Student: The target is a YlxR domain-containing protein from Campylobacterales: MSNPIRMCVVCRERFEQRQLIRLQYKDSKLSLFNGQGRSFYICKNCQNTPKLINSIARICKIDKKYKENLKESLKEIFI

The starting minibinder is: HPSYFTYREMYLVAKAMGGKSRAMREFIRLYDKKLAGKASEDDMYELDFLYNEILDEHGPEVLRVFRRLQ

None of these binders has been made or tested; all structures and binding effects are predictions.

Binder E41 grazes target R58, while D48 touches target M7 and salt-bridges R12. Would E to D at position 41, with D to L at position 48, be a step backward?

Tutor: No, the prediction is more like standing still. L48 lies against target M7, V9 and R12, so nonpolar contact may offset the lost salt bridge. The start remains the working design.

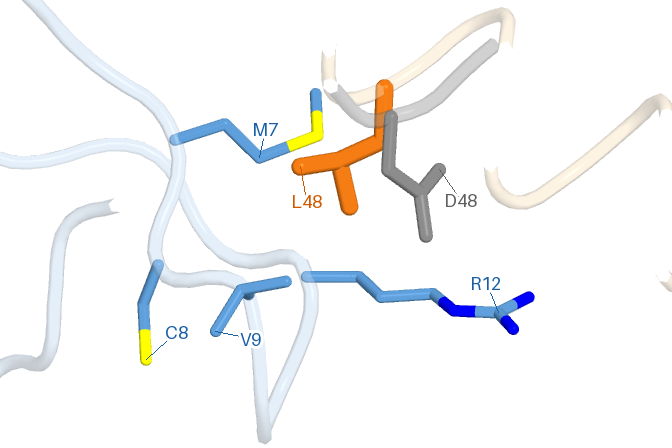
D to L at position 48 near target M7, V9 and R12, with the old side chain gray, the new orange and the target blue. Only one of the repeated predictions is pictured each time, with dashes for its possible hydrogen bonds; a bond that most other predictions lack is treated as absent in the text.

Student: Binder E46 salt-bridges target R38, and L55 touches target R6 and hydrogen-bonds to it through the backbone. Would you keep or drop E to R at position 46 with L to F at position 55?

Tutor: Drop it; predicted binding suffers badly. No reliable pose emerges, though repulsion from target R38 or crowding by phenylalanine could contribute.

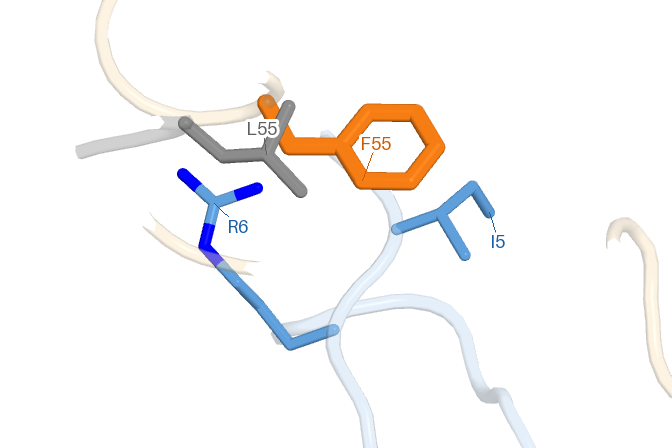
L to F at position 55, beside target I5 and R6.

Student: Binder M44 only brushes target R12, D48's partner. Does M to F at position 44, with D to E at position 48, make a weaker binder?

Tutor: Yes, far weaker in the prediction, with no dependable pose. The charge is preserved, so added size at either position may be responsible.

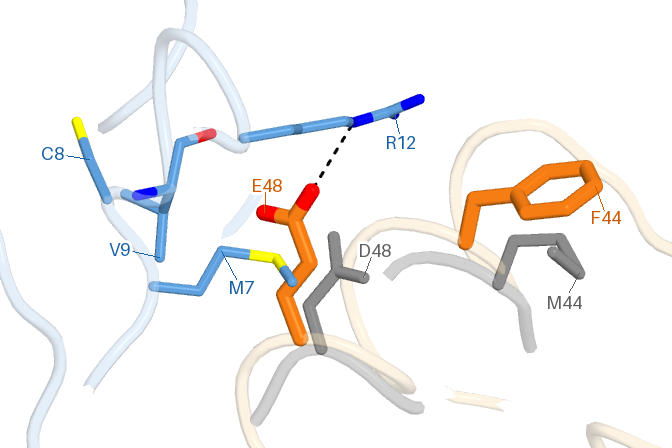
M to F at position 44 and D to E at position 48, near target M7, V9 and R12.

Student: Binder Y4, in a loop, rests against target I5 and R14. Pick the word for Y to Q at position 4: stronger or weaker?

Tutor: Neither; predicted binding is about equal. Q4 makes no lasting target contact, suggesting the ring contributes little here. Y4 stays.

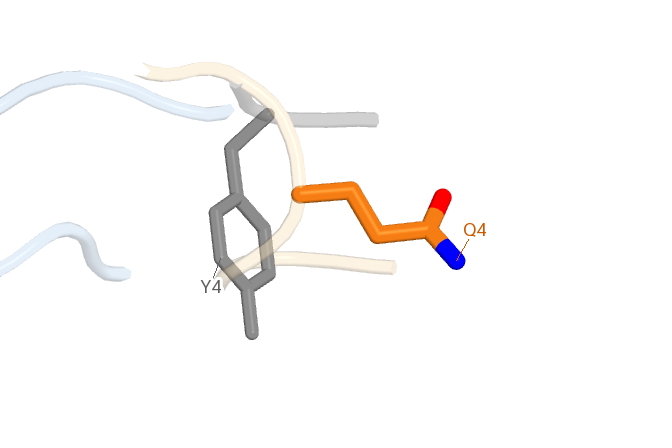
Y to Q at position 4, with the old binder laid onto the new pose.

Student: Binder Y7 touches target M7. Binder N52 nestles among target R6, M7 and Y41, hydrogen-bonding to M7's backbone. Rate Y to M at position 7 with N to G at position 52: helps, hurts, or neutral?

Tutor: It's predicted to hurt greatly, and the pose is uncertain. Glycine cannot supply that side-chain hydrogen bond and may loosen the binder's third helix, but either swap could be responsible.

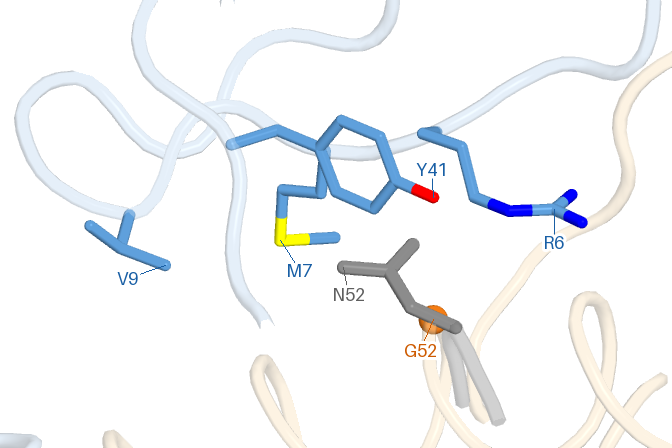
N to G at position 52, near target R6, M7 and Y41.

Student: Binder Y45 touches and hydrogen-bonds to target R58, while E46 pairs with target R38. Is Y to I at position 45, with E to Q at position 46, expected to enhance or reduce affinity?

Tutor: Expected to reduce it. The new contacts are unclear, but losing the hydroxyl and the negative charge may loosen the hold on both arginines.

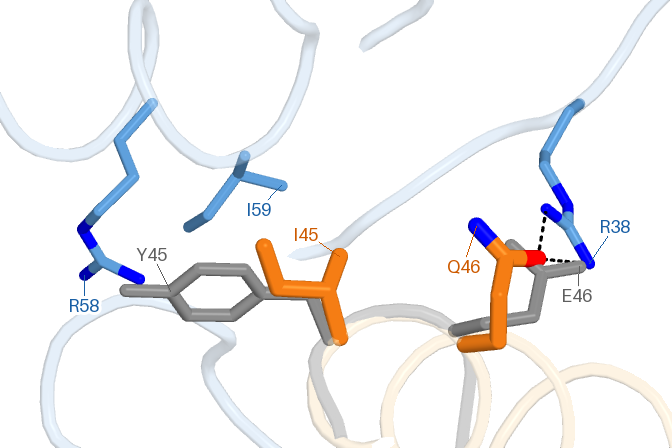
Y to I at position 45 and E to Q at position 46, near target R38, R58 and I59.

Student: Binder D56 salt-bridges target R6 and R22 and hydrogen-bonds to target Y41. Would D to S at position 56 be a step backward?

Tutor: Yes, modelled binding worsens sharply, leaving no trustworthy pose. Short, uncharged serine probably cannot sustain that network.

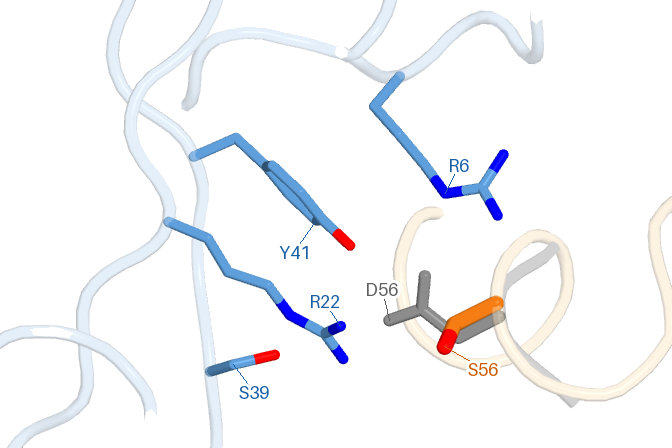
D to S at position 56, laid onto the earlier pose, near target R6, R22 and Y41.

Student: Binder F5's backbone hydrogen-bonds to target R14, and D48 still meets target M7 and R12. Would you keep or drop F to P at position 5 with D to A at position 48?

Tutor: Keep it; predicted binding improves greatly, making this the working design. P5 retains the backbone bond, A48 sits against target M7 and V9, and binder H1 and Y4 make new contacts. Proline may steady the loop, and small, helix-friendly alanine may suit the nonpolar patch, but their contributions can't be separated.

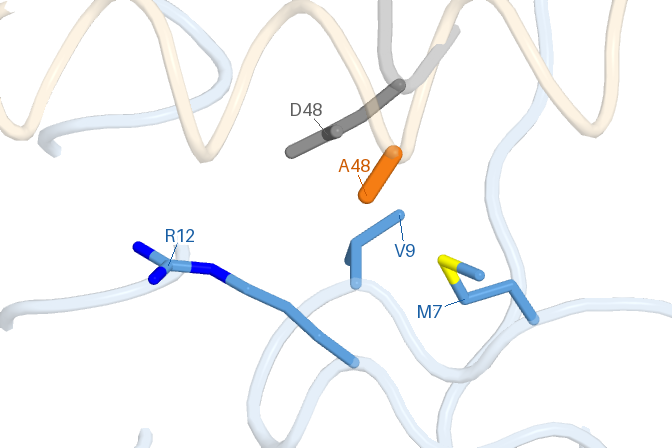
D to A at position 48, near target M7, V9 and R12.

Student: Binder N52 still bonds to target M7's backbone. Does N to M at position 52 make a weaker binder?

Tutor: Yes, much weaker as modelled, with no settled pose. This lone swap suggests that a nonpolar chain cannot replace asparagine's compact, hydrogen-bonding amide.

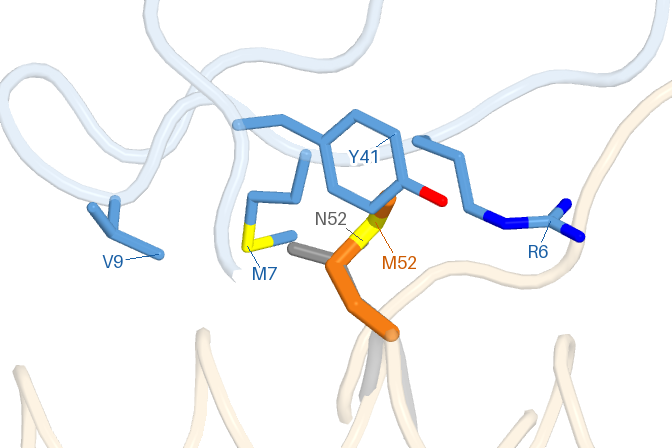
N to M at position 52, laid onto the earlier pose, near target R6, M7 and Y41.

Student: Binder E41 now leans on target R58, and N52 keeps its contacts. Pick the word for E to W at position 41 with N to W at position 52: stronger or weaker?

Tutor: Weaker, by a wide predicted margin. The variant can't be placed reliably; tryptophan may be too bulky for asparagine's site, though position 41 could also matter.

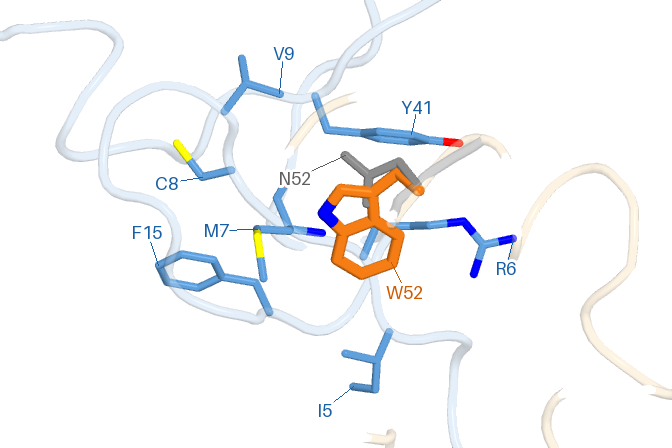
N to W at position 52, laid onto the earlier pose, near target R6, M7 and Y41.

Student: Binder P5 bonds to target R14, and N52 to target M7. Rate P to D at position 5 with N to Q at position 52: helps, hurts, or neutral?

Tutor: It hurts severely in the prediction, and the contacts are unresolved. Glutamine keeps the amide but is longer, so reach may matter, as may losing proline.

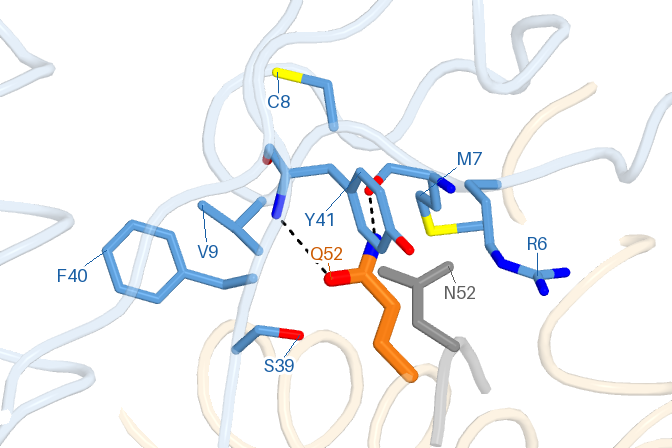
N to Q at position 52, near target R6, M7 and Y41.

Student: Binder Y45 now contacts target V9, R12, R58 and I59, and Y51 touches target M7. Is Y to R at position 45, with Y to F at position 51, expected to enhance or reduce affinity?

Tutor: Expected to reduce it greatly. F51 still touches target M7. R45 reaches target R58 and I59 but brings positive charge close to R12 and R58, making repulsion the likelier cause.

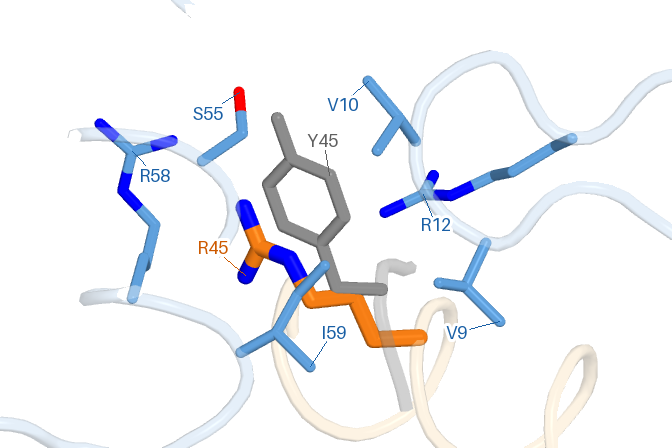
Y to R at position 45, near target R12, R58 and I59.

Student: Binder Y4 now lies against target P4 and I5, with a backbone bond to R14. Would Y to H at position 4 be a step backward?

Tutor: No, computed binding stands about still. H4 keeps those contacts and hydrogen-bonds to target I5's backbone, so either ring seems adequate. The working design retains Y4.

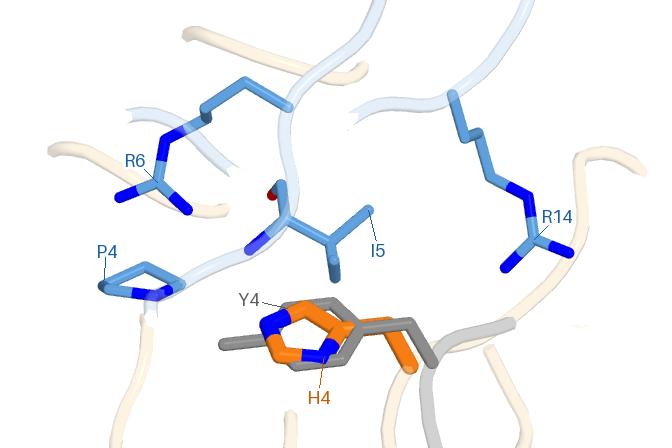
Y to H at position 4, near target P4, I5 and R14.

Student: Binder T6, in the same loop, hardly reaches target R14. Would you keep or drop T to E at position 6?

Tutor: Keep it; predicted binding improves. E6 lies along target R14 and forms a salt bridge, which probably explains the gain. It joins the working design.

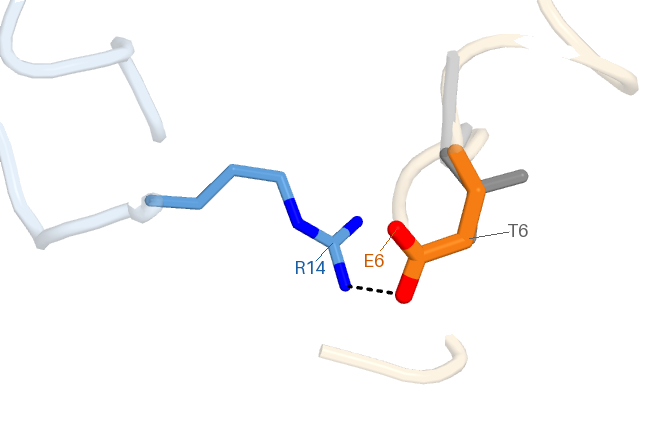
T to E at position 6, beside target R14.

Student: Binder Y4 meets target P4, I5 and R14, while F49 covers target R38, S39, F40 and I59. Does Y to W at position 4, with F to V at position 49, make a weaker binder?

Tutor: No, a stronger one is predicted, and both swaps carry forward. W4 keeps the same partners, minus a hydrogen bond to target I5. V49 touches only target R38, while binder Y45 gains a hydrogen bond to target S55. The helix may settle differently, but the contacts don't clearly explain the gain.

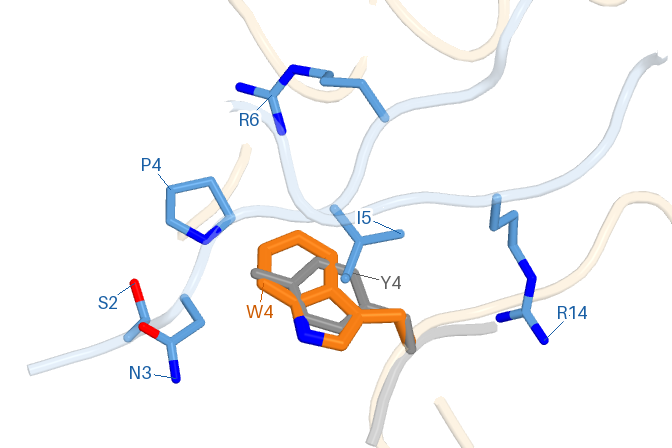
Y to W at position 4, near target P4, I5 and R14.

Student: Binder E41 now salt-bridges target R12 and touches R58. Pick the word for E to W at position 41 alone: stronger or weaker?

Tutor: Weaker, by prediction. W41 still touches target R58, but the salt bridge disappears, as does binder Y45's contact with target R12. An acid probably suits this spot better.

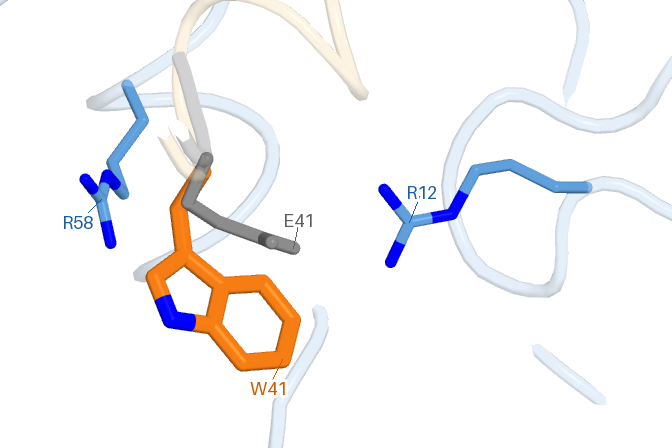
E to W at position 41, near target R12 and R58.

Student: Which design is best overall?

Tutor: The one carrying W4, P5, E6, A48 and V49, predicted to bind far better than the start: HPSWPEYREMYLVAKAMGGKSRAMREFIRLYDKKLAGKASEDDMYELAVLYNEILDEHGPEVLRVFRRLQ

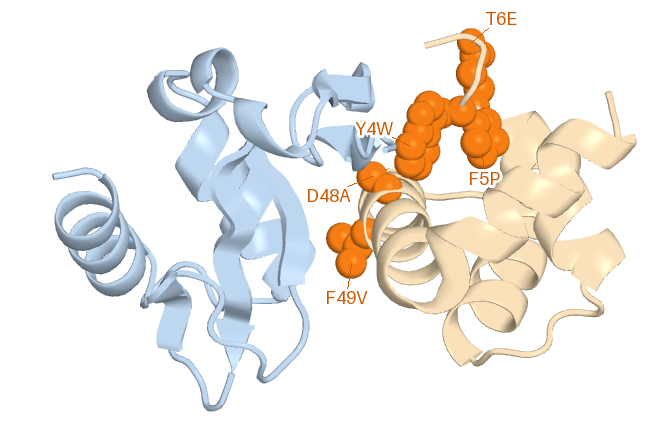
The final complex, with the target pale blue, the binder pale orange and side chains that differ from the start as orange spheres.

Student: What does this target want from a binder?

Tutor: The predictions favor acids facing its arginines: binder E6 at target R14, E41 at R12, D42 at R58, E46 and E53 at R38, and especially D56 at R6 and R22. They also favor binder N52, bonded to target M7's backbone; every variant replacing it fares far worse.

Around these, they favor tyrosine at binder position 45 and, though only seen in paired swaps, proline at 5 and small nonpolar residues at 48 and 49. Position 4 tolerates several side chains. They argue against positive charge beside the target's arginines, tryptophan in place of the acid at 41, and giving up N52 or D56.